User: The target is an ImmA/IrrE family metallo-endopeptidase from Ligilactobacillus, possibly just one domain: MDQKIRDMLNEYDIVLRYSSLLEDEGFYIPEMNIIVINSNLDEIEQLKVVLHELTHAANHREDAQLYEKVETLKRSMECEANKLMVSGMLDEYMSRTDLEPYEVNYANFLAGSKLEPSYDTLVIQLLKQKMMGMSF

The starting antibody Fv is: VH: QVQLVQSGAEVKKPGSSVKVSCKSSGGFFSNEAISWVRQAPGQGLDWMGGIIPIYDITAYAQKFQGRVTISADIFSNTAYMELNSLTSEDTAVYFCARLLFSGDYSKMDVWGQGTTVTVSS VL: QSALTQPPAVSGTPGQRVTISCSGSDSNSIGNKVNWYQQFPGTAPKLLIYSNNNRPSVVPDRFSGSKSGTSASLAISGLQSEDEAEYYCAAALNSGRGGVFGGGTQLTVL

Here is the predicted structure of the unmutated complex.
């Protein structure tokens, strides 16, 4: 994620700077070709703000290619955030119930965790990945 | 009514440096940059770079990268532009301008009076 | 010269409507937000229009701006002799090289 954002900034010669003095989360200045980010934000929030400011840059430039690259990264970041959330919920569930990944019933986990049923594919994938990481 | 007042005209030799000052009567705010723009005789406007004084953040046009240094002193409400390795092609009027910016716009709404720099042997 | 192209000169008579164009090159789009500046001889530029079509309150309403596709326009209706000046468009180019001014257009009022 960070490297793809850095590659995009380099491709478009956009300067990225940080300041702890900002009152807002960040801003973009077209004439300076610069994005400034509030360094008091945590690392994940900083990445979200960088992508938000890149949307402003894409719109300002009327650059459809840049806009699509930014939207793709936003969707990828949201997808990874959901995976991390559900993976952490699974780890807590398995710890609390003393279950191994192959012992988890995904439907029981979804119901107990109050997750939408549409999370079933993700839960199945995560359980498979956790099983693949197991020692013999 | 913010005003930008620049330092006086300068005559310089090739190879030397010039430092132009730009004092803001209203001080600096976090939504302001000071841009530097030059105009050679009979020519158009050429953006050199700028600074956001409150954050001490600079950006430079590629043409001037490495030769120009832009700085500001928030206590004296003054921005500076220093151009090194002068040639006769650097003879121009140098303007500072306040660049106001927000999510919706960016604009140079207040300009200094200009500083004439003449580079001659 | 400049990556923003303006006609070098335009003229009109008092009361006429004149327009000044501003366009990018094949390799540089003009972007989404174009500003216009007016400069009288021996003076600093003055902001006339910002973000394509916004006019500061101190600027007469006979000045207007527009943008369509890759081109921007400044229009002056009810032309007056005091409008004789140099006019510059400005934008941040699609190439990401920062702010740029057009080459300028000298308006002559006949």
């Amino acid at each position: 994620m960070d490297q793809k954002i850095r590659d995009m900034l380099n491709e478009y010669d956009i300067v990225l700077r940080y300041s702890s003095l900002l009152e807002d989360e960040g801003f973009y200045i077209p004439e300076m070709n610069i994005i400034v980010i509030n360094s008091n934000l945590d690392e994940i929030e900083q990445l979200k703000v960088v992508l938000h400011e890149l949307t402003h840059a894409a719109n300002h430039r009327e650059d459809a290619q840049l806009y699509e690259k930014v939207e793709t990264l936003k969707r990828s970041m949201e997808c990874e955030a959901n995976k991390l959330m559900v993976s952490g919920m699974l780890d807590e569930y398995m710890s609390r119930t003393d279950l191994e990944p192959y012992e988890v019933n995904y439907a029981n986990f979804l119901a107990g965790s109050k997750l939408e049923p549409s999370y079933d594919t993700l839960v199945i994938q995560l359980l498979k990945q956790k099983m693949m990481g197991m020692s013999f | 009514q913010v005003q930008l007042v620049q330092s006086g005209a300068e005559v310089k030799k090739p190879g030397s440096s010039v430092k132009v000052s730009c004092k803001s009567s209203g001080g600096f705010f976090s939504n302001e940059a000071i841009s530097w723009v030059r105009q050679a005789p009979g020519q158009g406007l050429d953006w050199m770079g700028g600074i956001i004084p409150i954050y001490d953040i600079t950006a430079y046009a590629q043409k001037f990268q490495g030769r120009v240094t832009i700085s500001a002193d928030i206590f004296s409400n003054t921005a500076y532009m220093e151009l090194n390795s002068l040639t006769s092609e650097d003879t121009a009027v140098y303007f500072c301008a306040r660049l106001l910016f927000s999510g919706d716009y960016s604009k140079m709404d207040v300009w200094g009076q200009g500083t004439t720099v003449t580079v001659s042997s | 010269q400049s990556a923003l192209t303006q006609p070098p000169a335009v003229s009109g008579t008092p009361g006429q409507r004149v327009t000044i164009s501003c366009s990018g090159s094949d390799s540089n789009s003009i972007g989404n937000k174009v500003n216009w500046y007016q400069q009288f001889p021996g003076t600093a530029p003055k902001l006339l229009i910002y973000s394509n079509n916004n006019r500061p309150s101190v600027v007469p309403d006979r000045f207007s701006g527009s943008k369509s596709g890759t081109s921007a326009s400044l229009a002056i209706s009810g032309l007056q002799s005091e409008d004789e000046a140099e006019y510059y468009c400005a934008a941040a180019l699609n190439s990401g090289r920062g702010g740029v001014f057009g080459g300028g257009t000298q308006l002559t009022v006949l």

Where do they meet?

Model: VH covers a largely hydrophobic patch including target L21, L22, F27, I29 and M32. VL reaches the more polar target D13 and H60 to E62, and both chains meet target E31. Numbering is sequential along each chain, not an antibody scheme. All structures and binding effects here are computed with a model, not measured.

User: What happens with A to L at position 92 and L to G at position 93, both in VL CDR-L3?

Model: The modelled interaction gets stronger. VL L92 lies against target R61, whereas alanine touched P30; position 93 makes no steady contact either way. VL S29, N32 and G96 gain hydrogen bonds to target E62, N59 and R61, while VL N94 loses one to R61. A larger side chain beside a flexible glycine may reseat the loop. Both edits enter the working design.

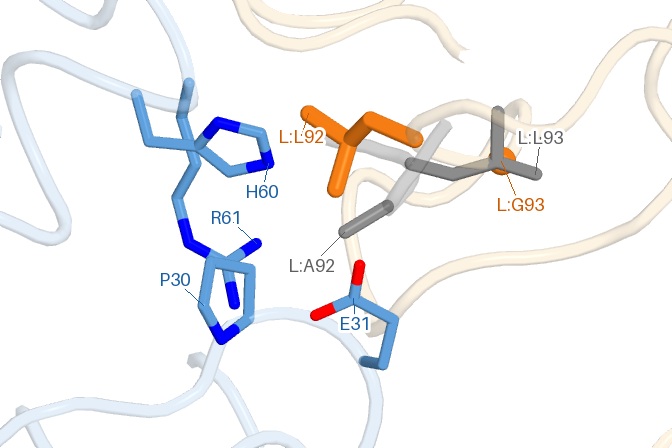
VL A to L at position 92 and L to G at position 93 near target P30, E31, H60 and R61, with old side chains gray, new ones orange and the target blue. In every panel, a dashed line is a polar contact in that particular model; the text follows the consensus of the predictions, so the two can differ.

User: How about VH I to M at position 52 and I to L at position 57, with VL G to N at position 98?

Model: This is far inferior by the score. In CDR-H2, VH I52 rests on target F27, I29 and M32, and I57 on R17 and V36; VL G98 only grazes the target. The variant has no reliable pose, so it is only a guess that isoleucine's branched shape matters. The edits are dropped.

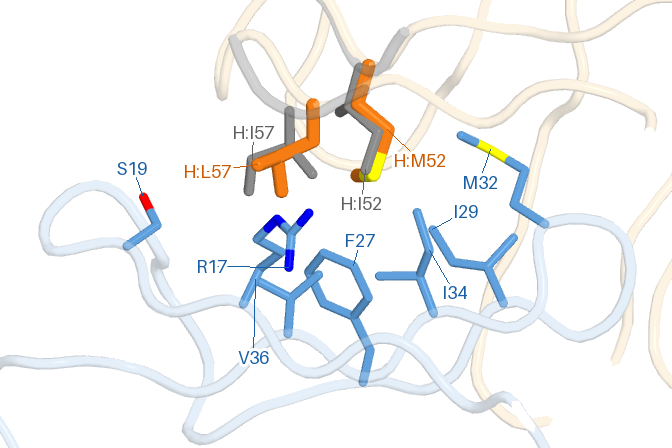
VH I to M at position 52 and I to L at position 57, with target R17, F27, I29, M32 and V36.

User: And VH S to V at position 106, with VL K to R at position 33 and R to K at position 97?

Model: The modelled interaction gets much weaker, and the pose is uncertain. Valine lacks the hydroxyl that VH S106, in CDR-H3, offers target E31. VL K33 touches target H60 and VL R97 forms a salt bridge with target D13; keeping both charges is not enough here. The working design stands.

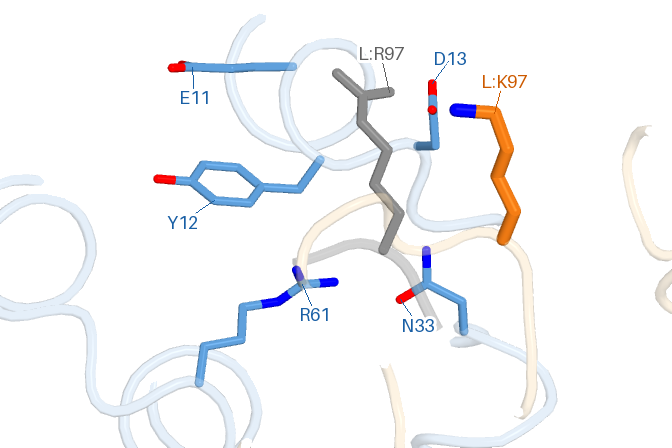
VL R to K at position 97, laid onto the earlier pose, near target E11, D13 and N33.

User: What of VH K to A at position 107, with VL G to M at position 96 and G to L at position 99?

Model: These are predicted to stabilize the complex. VL L99 presses against target E31, which glycine only brushed. VL M96 keeps the backbone hydrogen bond to target R61, and VH 107 stays marginal. VH L99 also gains target I29, and VL L92 gains P30 and H60. Fuller packing may explain it, though no edit is isolated. All three join the working design.

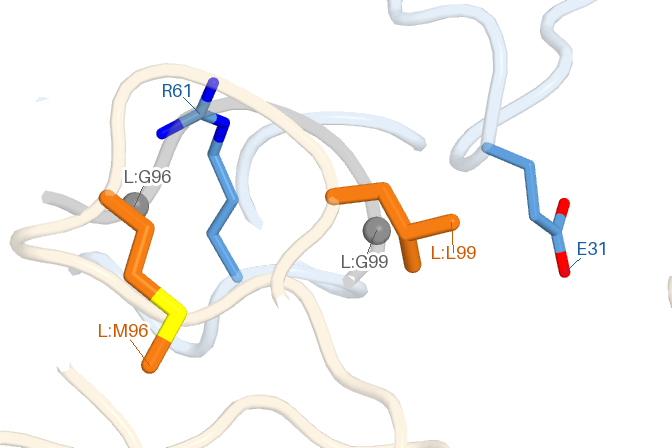
VL G to M at position 96 and G to L at position 99, with target E31 and R61.

User: Suppose VH takes I to F at position 57, and VL takes N to W at position 94 and R to P at position 97?

Model: The result is inferior by the score. VH F57 still covers target R17 and V36, but VL W94 loses asparagine's contacts with target R61 and D63. VL R97 now holds the target's D13 and hydrogen-bonds with N10, E11 and N33; proline merely touches M32. Those polar losses are a plausible cause, and nothing is kept.

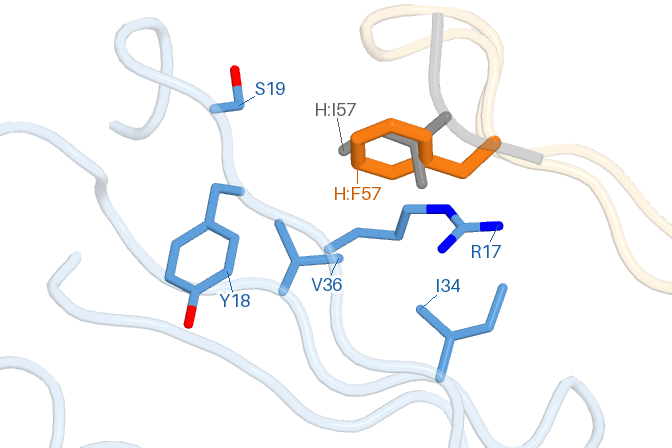
VH I to F at position 57, near target R17, I34 and V36.

User: What about VH I to V at position 51 and S to G at position 106, with VL N to G at position 32?

Model: They are predicted to destabilize the complex greatly. VH 51 remains peripheral, but VH G106 cannot make serine's bond to target E31. In CDR-L1, VL N32 bonds to the backbone of target N59 and H60, while glycine only skims H60 and R61. New VH D104 contacts apparently cannot compensate, so the set is discarded.

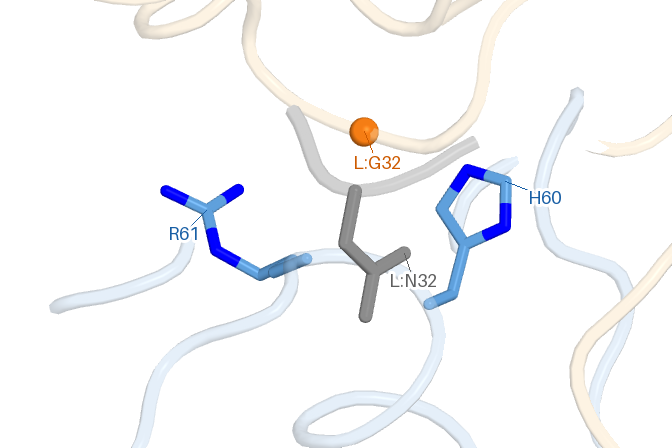
VL N to G at position 32, with the old binder laid onto the new pose, beside target H60 and R61.

User: And VH I to V at position 51 alongside VL R to L at position 97 and L to F at position 99?

Model: By the score, this is far inferior. VH V51 still hardly meets target M32, and VL F99 keeps the contact with target E31. VL L97, uncharged and nonpolar, loses arginine's salt bridge and hydrogen bonds, the likeliest cost. The working design is unchanged.

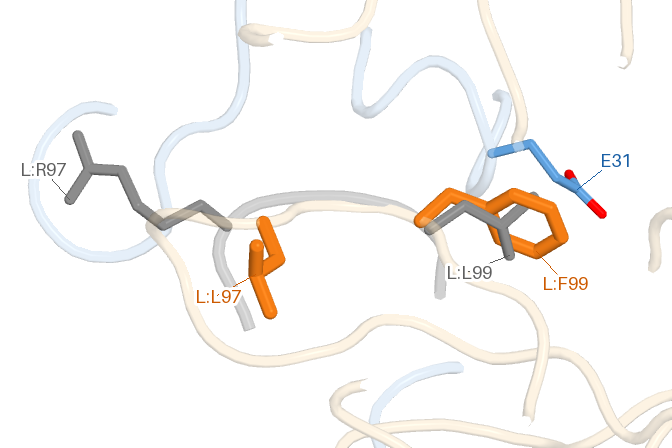
VL R to L at position 97 and L to F at position 99, with the old binder laid onto the new pose, and target E31.

User: How do VH A to I at position 59 and A to G at position 107 fare, with VL G to A at position 98?

Model: The modelled interaction gets weaker. VH I59 extends alanine's contact with target M32 to V15 and I34, while VH 107 and VL 98 contribute little before or after. VH L99 loses target I29, but the contacts don't clearly explain the result. These edits are left out.

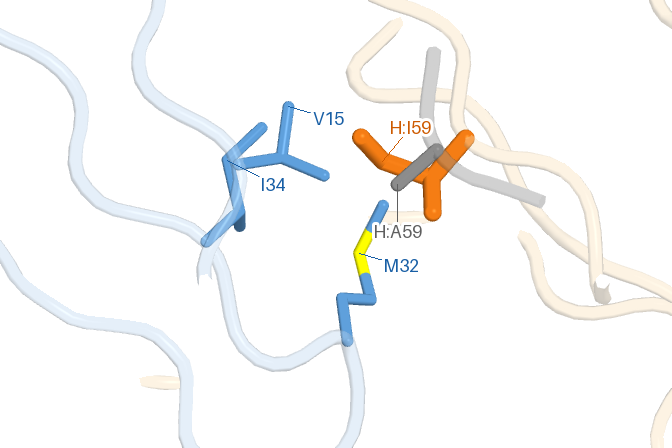
VH A to I at position 59, with target V15, M32 and I34.

User: What follows from VH F to R at position 101, with VL G to H at position 31 and R to N at position 97?

Model: A large destabilization is predicted. VH R101 still lies on target F27 and I29, but brings charge to a greasy surface. VL 31 stays at the fringe, and the shorter, neutral VL N97 loses arginine's hold around target D13. Either mismatch could matter; none of the edits stays.

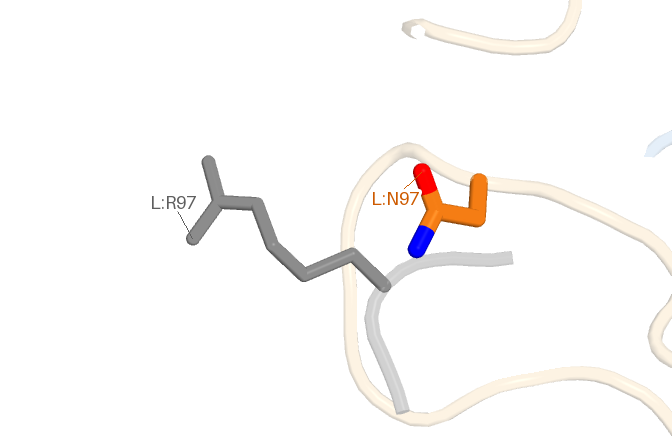
VL R to N at position 97, with the old binder laid onto the new pose and no target residue close enough to draw.

User: Consider VH L to Q at position 99, with VL L to K at position 92 and G to K at position 93.

Model: The modelled interaction becomes far weaker, with no dependable pose. In the working design, which remains, VH L99 contacts target I29, E31 and M32, VL L92 contacts P30, H60 and R61, and the VL G93 backbone bonds to R61. Polar replacements may spoil that packing, and the lysines may repel R61.

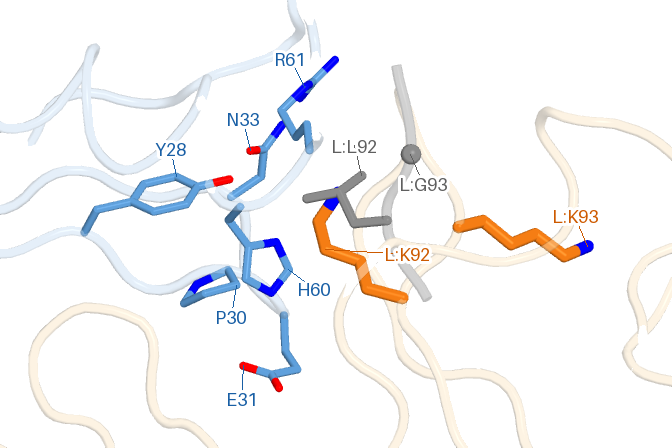
VL L to K at position 92 and G to K at position 93, near target P30, H60 and R61.

User: And VH G to Q at position 50 and S to D at position 106, with VL G to P at position 93?

Model: This combination is greatly inferior by the score and is set aside. Its placement is unresolved, so reasons are tentative. Glutamine adds bulk near target M32, aspartate puts a like charge by target E31, and proline restricts a backbone that bonds to target R61.

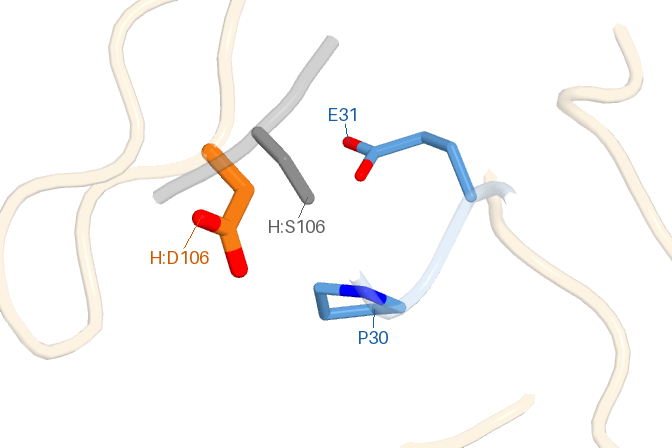
VH S to D at position 106, beside target P30 and E31.

User: What do VH Y to S at position 55 and VL S to L at position 29 do?

Model: They are predicted to destabilize the complex substantially. The VH Y55 ring covers target L21, L22 and F27, whereas serine just grazes S19 and L22. VL L29 cannot make serine's hydrogen bond to target E62. Both losses probably count, and neither edit is retained.

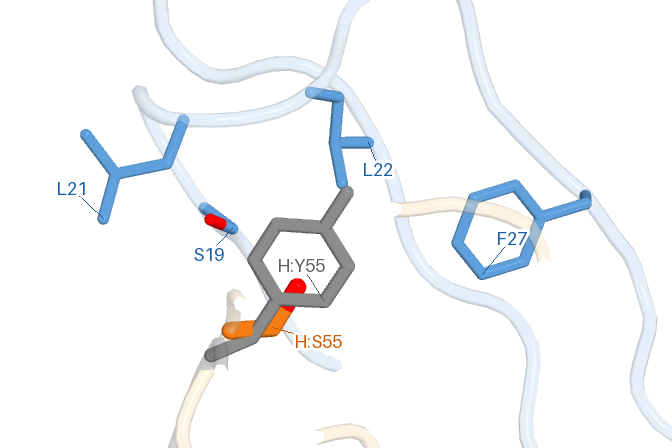
VH Y to S at position 55, with target S19, L21, L22 and F27.

User: How about VH F to V at position 101 and VL G to E at position 93?

Model: The modelled interaction weakens sharply, and no trustworthy pose emerges. Valine may be too small to replace the ring on target F27 and I29. Glutamate, like lysine and proline, might hinder the shape glycine adopts beside target R61. The working design keeps both originals.

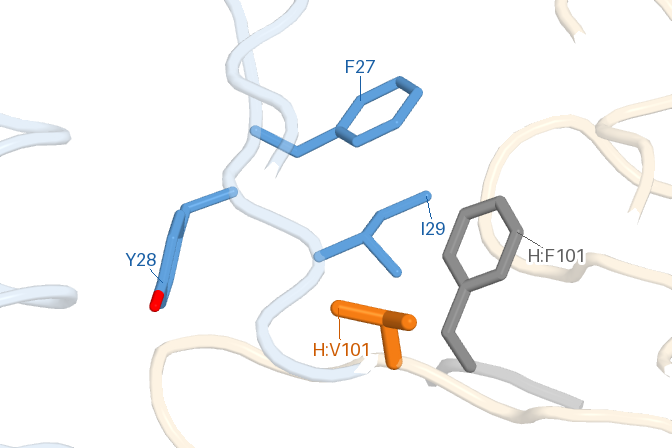
VH F to V at position 101, near target F27, Y28 and I29.

User: And VH I to V at position 57, with VL R to T at position 97 and G to L at position 98?

Model: The variant is far inferior by the score and cannot be placed with confidence. Valine trims the side chain facing target R17 and V36, threonine cannot form a salt bridge with target D13, and leucine adds bulk near target N33. Blame cannot be divided, and none carries forward.

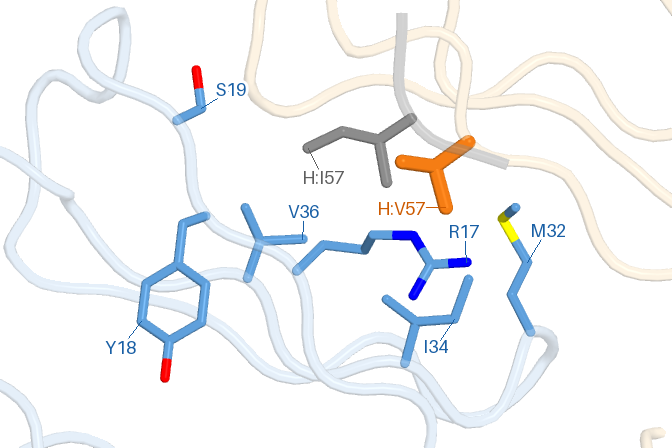
VH I to V at position 57, near target R17, I34 and V36.

User: What about VH L to S at position 99 and VL R to E at position 97?

Model: The modelled interaction gets much weaker. The pose shifts, and VH S99 trades packing on target I29, E31 and M32 for a hydrogen bond to E31. VL E97 has no steady contact, plausibly because target D13 repels it. Both are dropped.

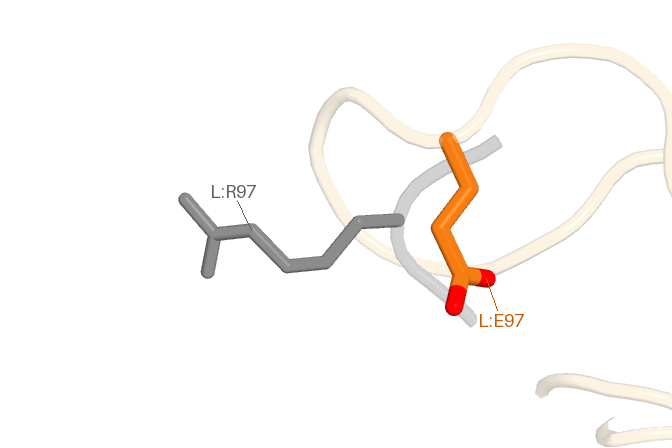
VL R to E at position 97, with the old binder laid onto the new pose and no target residue within drawing range.

User: Which design is best overall?

Model: The working design from round four, which combines the first and fourth rounds' edits. It is far superior to the start by the score, with a moderately confident predicted interface: VH: QVQLVQSGAEVKKPGSSVKVSCKSSGGFFSNEAISWVRQAPGQGLDWMGGIIPIYDITAYAQKFQGRVTISADIFSNTAYMELNSLTSEDTAVYFCARLLFSGDYSAMDVWGQGTTVTVSS VL: QSALTQPPAVSGTPGQRVTISCSGSDSNSIGNKVNWYQQFPGTAPKLLIYSNNNRPSVVPDRFSGSKSGTSASLAISGLQSEDEAEYYCAALGNSMRGLVFGGGTQLTVL

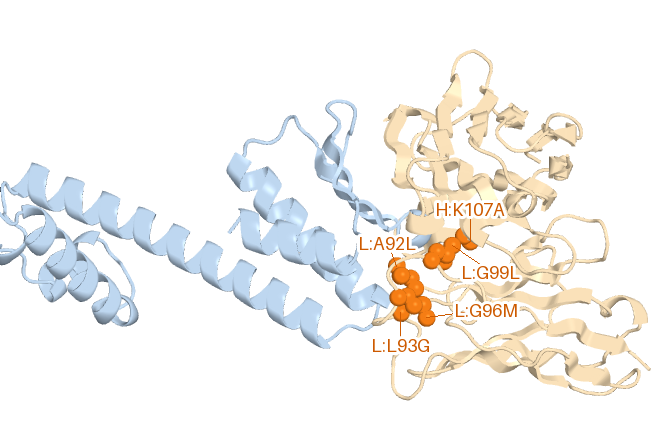
The whole final complex, target pale blue and binder pale orange, with side chains that differ from the start as orange spheres.

User: So what does this target want from a binder?

Model: The predictions favor hydrophobic cover on the VH side: aromatic Y55 and F101 over target L21, L22, F27 and I29, aliphatic I52 and L99 around I29 and M32, and I57 against R17 and V36. Target E31 suits a small hydrogen-bond donor at VH 106 and leucine at VL 99.

On the VL side, they favor R97 at target D13, polar S29, N32 and N94 along target N59 to D63, and L92 beside a flexible G93.

Edits always came in groups, so single-position preferences are inferences. The predictions argue against replacing VL R97 or G93, removing the VH S106 hydroxyl, putting acids opposite target D13 or E31, and making the hydrophobic contacts smaller or polar.